Changing a minibinder against a Leishmania proteasome subunit

A tyrosine on a helix, with a phenylalanine one turn away, formed an aromatic landmark amid the charged residues of this site. The target was proteasome subunit alpha type from the Leishmania donovani species complex, and the binder was a 64-residue helical miniprotein. Every structure and outcome here was computed by a predictive model, and none was measured experimentally.

Target sequence: MSYDRAITVFSPDGHLFQVEYAQEAVKKGLAAVGVLGSDCVVIAVEKKSAVKLQDSRTIRKIYKVDAHIYLAFAGLSADARVLINKAQLECQRFSLNYEDTIDVDMLVRYVAGVQQKSTQSGGSRPFGVATVIGGFNEDGKPHLWKTDPSGMCSAWRAVAIGRHDQTVIEYMEKNYKDGMSRDECVHFAIKSLLEVVESGSRNIELLVLQYKEERYLTEEELQKFVVEVEKEREEEAAKKKRQAEQE

Starting binder: QHEELLSDYGEEMALLDAAVEAYYAWQDALDDYGGDDEDDELVEAAKQAFKEAYQRLREYRRRQ

Predicted structure:
């Protein structure tokens, strides 16, 4: 370990300025969520509306890391591209050398390790990126992980990153159920994201992972779920209003 | 029952930590490879150690 890995700059109030800066970049980033179901992983991300000359179908915000592992991020896109490329190369290196596919959490430990090293080197800065990584291990079981600019990683049943992520996480904690089916996970991911994203199927990209299968939902499929969620929110609001008037 | 879940998580994470450590030892052996017979033996030993650690982790998970 080089000597300059021990150099960390603290503010007078005990915060790490560089890591704090990186966390701020994440908090300004577009929202992303991940949801585990019984046999699936759903990743959904906020999209900014395309300008009218841009073909929005060519813009992906959920990235393939390997055939069985996908990643979404919040924060600085240039930093994310570096991190994603490193993750893709590691999966290829593992496959070449071990002659089998890497399990999700092995890859997550690599990604978090890259992020951690950037906090300890005197000549570098932390990646301004948090990630949601989802996929399937060799045993056919789904996994969902988060990494952050400090190099921490953790497994989640449902998780959010990016702007307003605490609001989304609080919603998920109140409403998540173990054993959700694929369509229940899709519905839950969309409803969670619509807590903080402007309604509309064009503002969401959603990927469904099942064992050895992946599918991005079309705009038409997304619109069906968005309409359903909006109706439920209206019914819930009306119910609460009636309950308050009766008390 | 909460304590049982924490114990299972702790064992799984210990197996994962061991597999990760063995994996990077193997990658270090590959990166240091000089091409002689001693290097071949070191790389193969490190690969075998990772294979064993990784199989223990995968076996644990299949039982869950």
């Amino acid at each position: 370990m080089s000597y300059d890995r021990a150099i960390t700059v603290f503010s007078p109030d005990g915060h790490l300025f560089q890591v704090e800066y990186a966390q701020e970049a994440v908090k300004k980033g577009l929202a992303a969520v991940g949801v585990l179901g019984s046999d699936c992983v759903v990743i959904a991300v906020e999209k900014k509306s395309a300008v009218k000359l841009q073909d929005s179908r060519t813009i992906r915000k959920i990235y393939k890391v390997d055939a069985h592992i996908y990643l979404a991020f919040a924060g600085l896109s240039a930093d994310a591209r570096v991190l994603i490329n490193k993750a893709q190369l590691e999966c290829q290196r593992f496959s070449l050398n071990y002659e089998d596919t890497i399990d999700v959490d092995m890859l997550v430990r690599y990604v978090a390790g890259v992020q951690q090293k950037s906090t300890q080197s005197g000549g570098s800065r932390p990646f301004g990126v948090a990630t949601v990584i989802g996929g399937f291990n060799e045993d056919g079981k789904p996994h969902l992980w988060k990494t952050d600019p400090s190099g921490m990683c953790s497994a989640w049943r449902a998780v959010a990153i990016g702007r307003h992520d605490q609001t989304v996480i609080e919603y998920m904690e109140k409403n998540y159920k173990d054993g959700m089916s694929r369509d229940e996970c899709v519905h839950f991911a969309i409803k969670s994201l619509l807590e903080v994203v402007e309604s509309g199927s064009r503002n969401i990209e959603l990927l469904v992972l099942q064992y050895k299968e992946e599918r991005y939902l079309t705009e038409e499929e997304l619109q069906k779920f968005v309409v359903e969620v909006e109706k439920e929110r209206e019914e819930e609001a009306a119910k609460k209003k009636r309950q308050a008037e009766q008390e | 029952q909460h304590e049982e879940l924490l114990s299972d998580y702790g064992e799984e994470m210990a197996l994962l930590d061991a597999a990760v450590e063995a994996y990077y030892a193997w990658q270090d052996a590959l990166d240091d490879y000089g091409g002689d017979d001693e290097d071949d033996e070191l790389v193969e030993a490190a690969k075998q150690a990772f294979k064993e650690a990784y199989q223990r982790l995968r076996e644990y998970r299949r039982r869950q």

Each design was made from, and compared with, the best one so far, called the parent. Residues numbered up to 64 belong to the binder, and all those cited from 90 upward belong to the target.

1. The change p.Phe50Arg replaced a ring on the binder's second helix that lay against target Phe94, Tyr98 and Met106. It was computed to be strongly unfavorable, and no reliable complex emerged. A charged side chain probably suited this hydrophobic patch poorly.

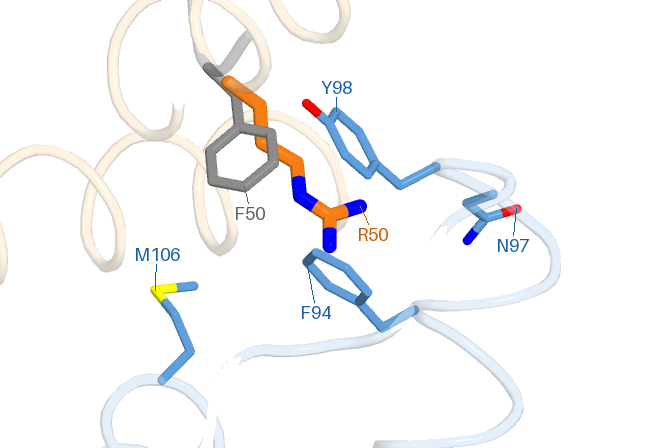
The p.Phe50Arg variant is overlaid on the earlier pose near Phe94, Tyr98 and Met106, with the old side chain gray, the new one orange and target residues blue. The close-ups each come from a single predicted structure, whose polar contacts are dashed; a bond that most other predictions lack is treated as absent in the text.

2. This design paired p.Tyr23Val with p.Arg58Lys. Tyr23, on the first helix, had touched Phe94 and Met106 and hydrogen-bonded to Glu90. Arg58, on the second, had formed salt bridges with Asp100 and Asp103 and bonded to the Thr101 backbone. Computed binding went down sharply, leaving the pose uncertain. Valine lacks tyrosine's reach and lysine offers fewer hydrogen-bond donors than arginine, so either could have been responsible.

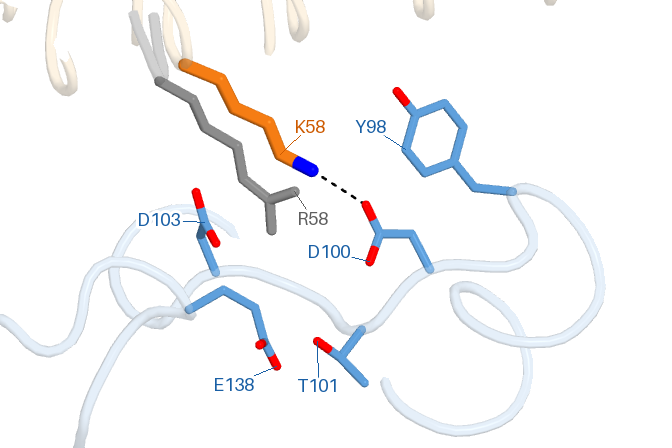
The p.Arg58Lys change is shown with target Asp100, Thr101, Asp103 and Glu138.

3. Ala19 only grazed Met106, whereas Tyr54 rested against Phe94, Tyr98 and Met106 and hydrogen-bonded to Asp103. With p.Ala19Met and p.Tyr54Asp, the design came out behind in the prediction and could not be placed confidently. Aspartate may have been repelled by Asp103, or methionine may have crowded the interface.

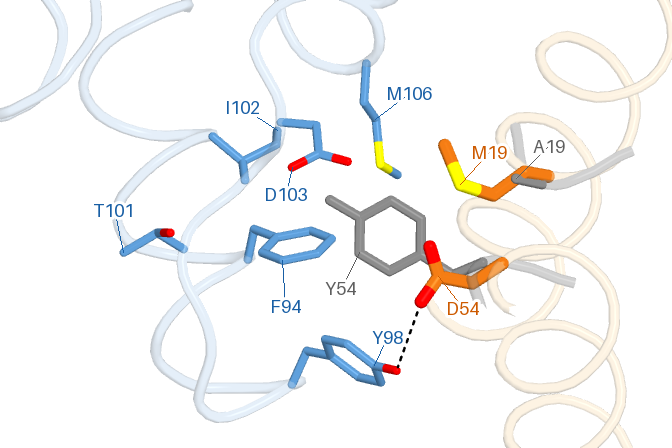
The p.Tyr54Asp and p.Ala19Met changes are shown with target Phe94, Tyr98, Asp103 and Met106.

4. The change p.Tyr23Glu removed the ring beside Glu90, Phe94 and Met106, while p.Gln64Asn shortened the last residue, which brushed Lys141. The pair was predicted to be very harmful and gave no dependable pose. Lost packing at position 23 was the likelier cause, perhaps compounded by repulsion from Glu90.

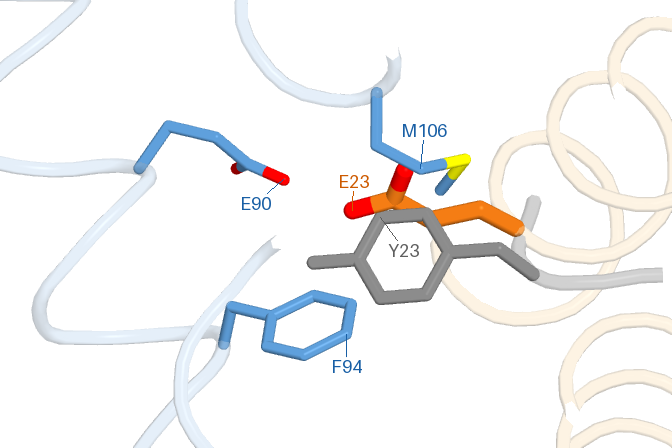
The p.Tyr23Glu change is shown with target Glu90, Phe94 and Met106.

5. Here p.Val20Tyr enlarged a residue touching Met106 and Arg109, and p.Tyr54His shrank the ring between the aromatic patch and Asp103. The design scored level with the parent, which was retained. Tyr20 met Arg109 and Tyr110, while His54 kept contact with Tyr98 and a hydrogen bond to Asp103. Binder Tyr24 took over from Tyr23 in bonding to Glu90. Gains and losses may have balanced.

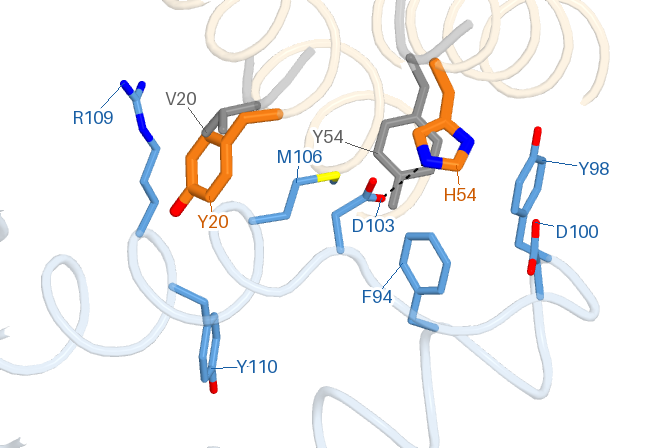
The p.Tyr54His and p.Val20Tyr changes are shown with target Tyr98, Asp103, Arg109 and Tyr110.

6. On the first helix, Leu16 lay against Asp105 and Arg109, and Leu30 against Asn97. The design carrying p.Leu16Lys and p.Leu30His scored far below the parent, with no trustworthy binding geometry. Both changes traded nonpolar packing for polar groups, and lysine may also have been repelled by Arg109.

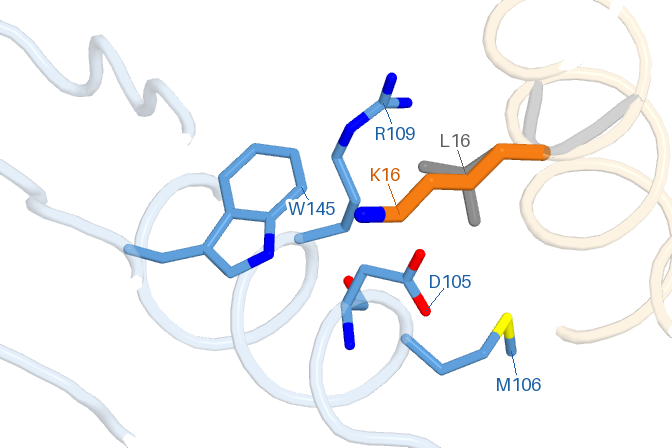
The p.Leu16Lys variant is overlaid on the earlier pose near target Asp105, Met106, Arg109 and Trp145.

7. The changes p.Trp26His and p.Tyr54His replaced rings that both touched Tyr98, with Trp26 also meeting Asn97 and Tyr54 bonding to Asp103. This design came out ahead in the prediction and became the parent. His26 packed against Tyr98 and hydrogen-bonded to it, and His54 retained a bond to Asp103. Binder Tyr23 and Gln27 also gained contact with Tyr98, although Asp31 lost its salt bridge to Arg93. Smaller rings may have allowed a closer fit around Tyr98, but neither change was tested alone.

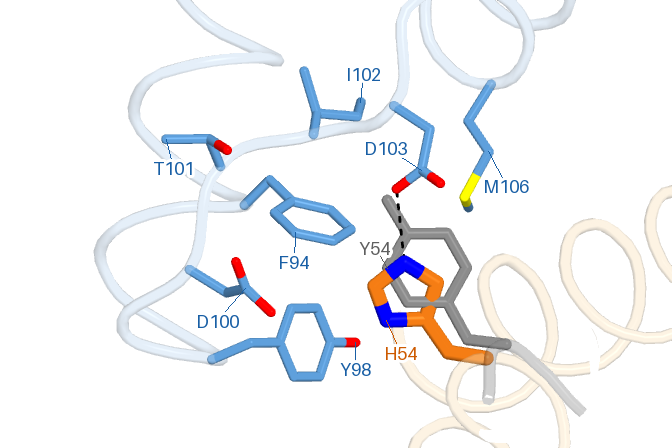
The p.Tyr54His change is shown with target Phe94, Tyr98, Asp103 and Met106.

8. In the binder's N-terminal tail, p.Glu4Phe and p.Ser7Val altered residues with no persistent target contact. Computed binding went up, and both were carried forward. Val7 formed a backbone hydrogen bond with Ala155 and packed against Ala155, Trp156 and Arg157. The backbones of Phe4 and Leu5 bonded to Arg157, and Leu5 met Trp156 and Met172. The more hydrophobic tail apparently settled along the edge of a target strand, a shape that valine favors, though the credit could not be divided.

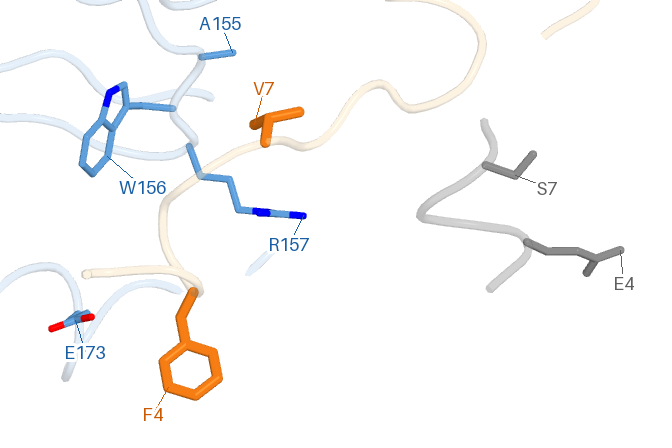
The p.Ser7Val and p.Glu4Phe changes are shown with target Ala155, Trp156 and Arg157, with the old binder overlaid on the new pose.

9. The next design combined p.Glu3Asn, at a tail residue skimming Glu173, with p.Leu16Asp, at the leucine against Asp105 and Arg109. It was computed to be highly unfavorable. Asn3 hydrogen-bonded to Glu173 and Asp16 formed a salt bridge with Arg109, but Asp16 also sat close to the negative Asp105. With design 6, this suggested that either charge at position 16 would face a repelling neighbor, although both designs carried a second change.

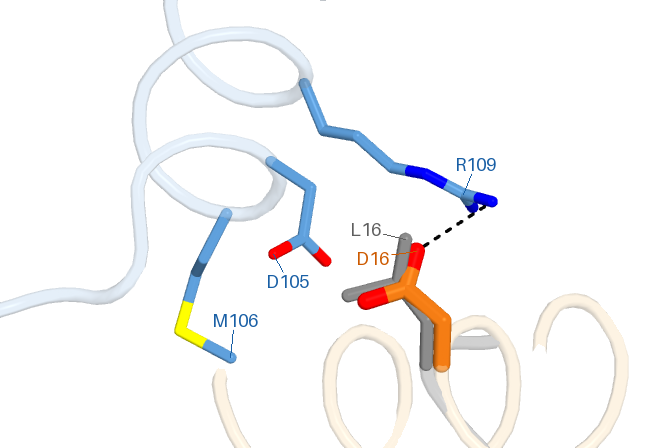
The p.Leu16Asp change is shown with target Asp105, Met106 and Arg109.

10. Leu6 packed against Trp156 and bonded through its backbone to Arg157, while Arg58 engaged Asp100, Thr101 and Asp103. Introducing p.Leu6Asp and p.Arg58Tyr sent computed binding down steeply. Asp6 made only glancing contact with the strand, Tyr58 made no lasting contact, and binder Arg62 lost its salt bridge to Glu138. Two separate anchors had probably been weakened at once.

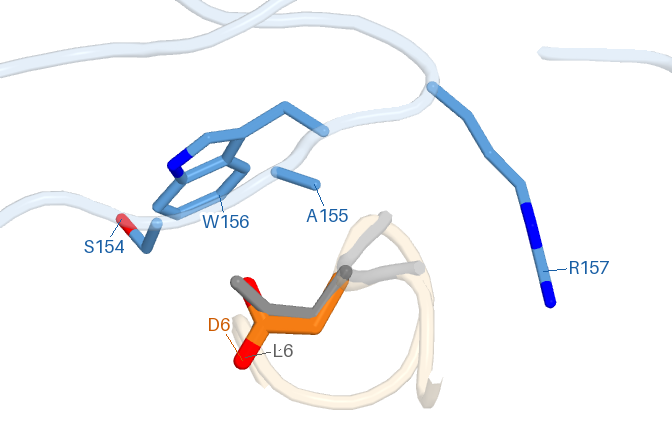
The p.Leu6Asp change is shown with target Ser154, Ala155, Trp156 and Arg157.

11. The changes p.Asp37Pro and p.Glu41Ala removed acids on the second helix that had no sustained target contact. They were predicted to be harmless but no help, and were not kept. The new residues also stayed clear of the target, which probably explained the tie.

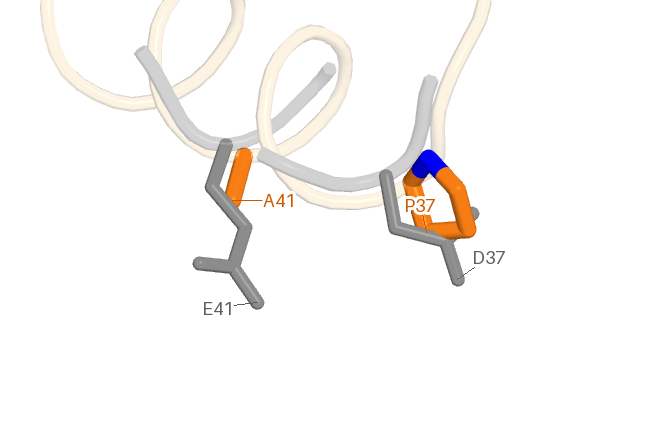
The p.Asp37Pro and p.Glu41Ala changes are shown, with no target residue near enough to draw.

12. The single change p.His2Pro replaced a tail residue that touched Trp156, Ile169 and Glu173 and hydrogen-bonded to the last of these. The design scored about even with the parent, so histidine stayed. Proline preserved the packing without the hydrogen bond, suggesting that the bond was dispensable.

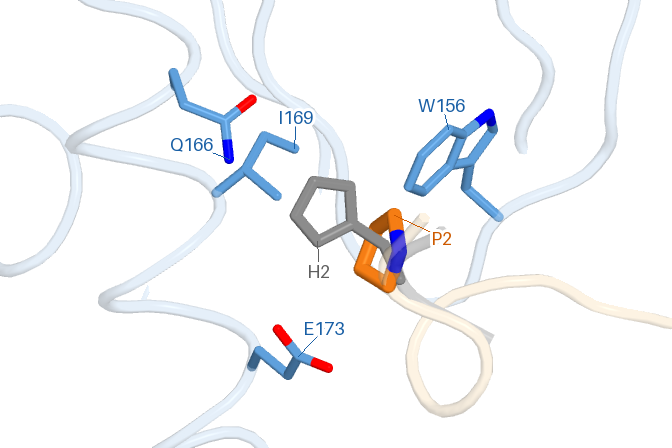
The p.His2Pro change is shown with target Trp156, Ile169 and Glu173.

13. This design joined p.Val20Tyr, at a residue now touching only Arg109, to p.Arg58Asn, at the arginine bridging Asp100 and Asp103. It came out behind in the prediction. Tyr20 again reached Tyr110, but Asn58 scarcely met Asp103, and Arg62 lost its bridge to Glu138. Because Tyr20 had been tolerated in design 5, the loss of arginine's reach and charge was the likelier cause.

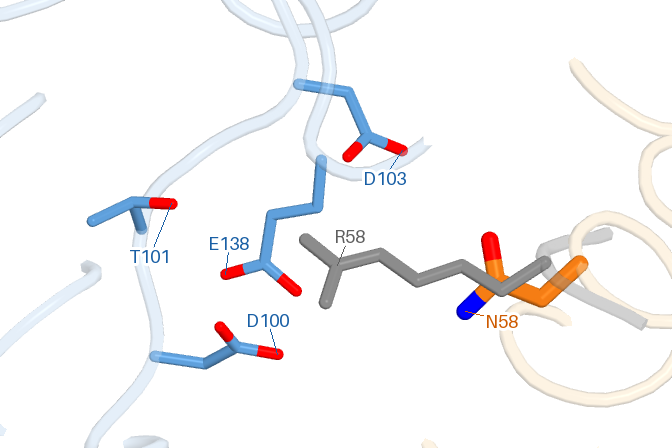
The p.Arg58Asn change is shown with target Asp100, Thr101, Asp103 and Glu138.

14. The change p.Glu3His altered the residue skimming Glu173, and p.His26Phe replaced the histidine bonded to Tyr98. Together they were predicted to be harmful. His3 remained peripheral. Phe26 packed against Asn97 and Tyr98, but the hydrogen bonds to Tyr98 from both position 26 and Gln27 disappeared. Packing alone probably could not replace that polar network.

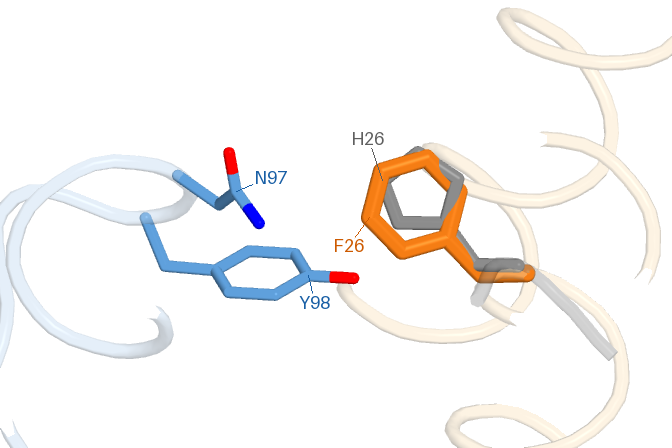
The p.His26Phe change is shown with target Asn97 and Tyr98.

15. On the second helix, p.Leu57Trp enlarged a residue that only just reached Asp103. The design scored above the parent and replaced it. Trp57 spread across Asp103, Asp105 and Met106. In the tail, Phe4 gained contact with Tyr176 and Tyr9 bonded to Asp105, while Arg61 lost its bridge to Asp105 and Leu16 its contact with Arg109. The broad indole ring probably covered surface that leucine had left open.

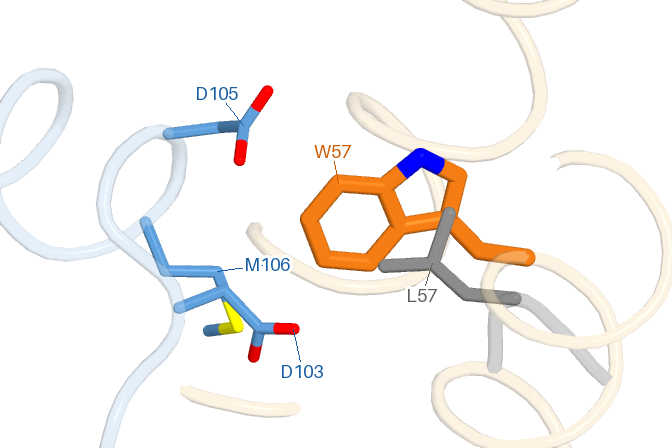
The p.Leu57Trp change is shown with target Asp103, Asp105 and Met106.

Design 15 was the best overall, carrying p.Glu4Phe, p.Ser7Val, p.Trp26His, p.Tyr54His and p.Leu57Trp. It scored far above the starting binder, and its interface was predicted with confidence.

Final binder: QHEFLLVDYGEEMALLDAAVEAYYAHQDALDDYGGDDEDDELVEAAKQAFKEAHQRWREYRRRQ

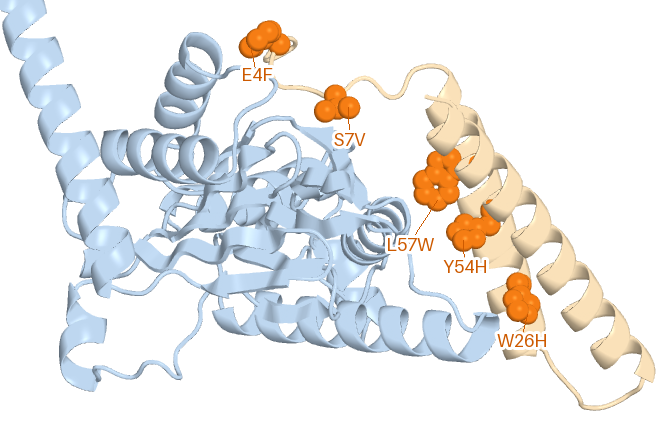
The final complex is shown with the target pale blue, the binder pale orange and the side chains that differ from the start as orange spheres.

The predictions favored aromatic residues at binder positions 23 and 50 against target Phe94, Tyr98 and Met106, with tryptophan at 57 extending the coverage to Asp103 and Asp105. They favored histidines at 26 and 54, as a pair, for hydrogen bonding to Tyr98 and Asp103, and arginine at 58 for the acidic cluster of Asp100, Asp103 and Glu138. A hydrophobic tail at positions 4 to 7 supplied a further anchor, packing around Trp156 and bonding through its backbone to Ala155 and Arg157.

The clearest thing to avoid was arginine at 50. Designs with two changes also argued, less directly, against acids at 6, 23 and 54, either charge in place of Leu16, and any of the tested substitutes for Arg58.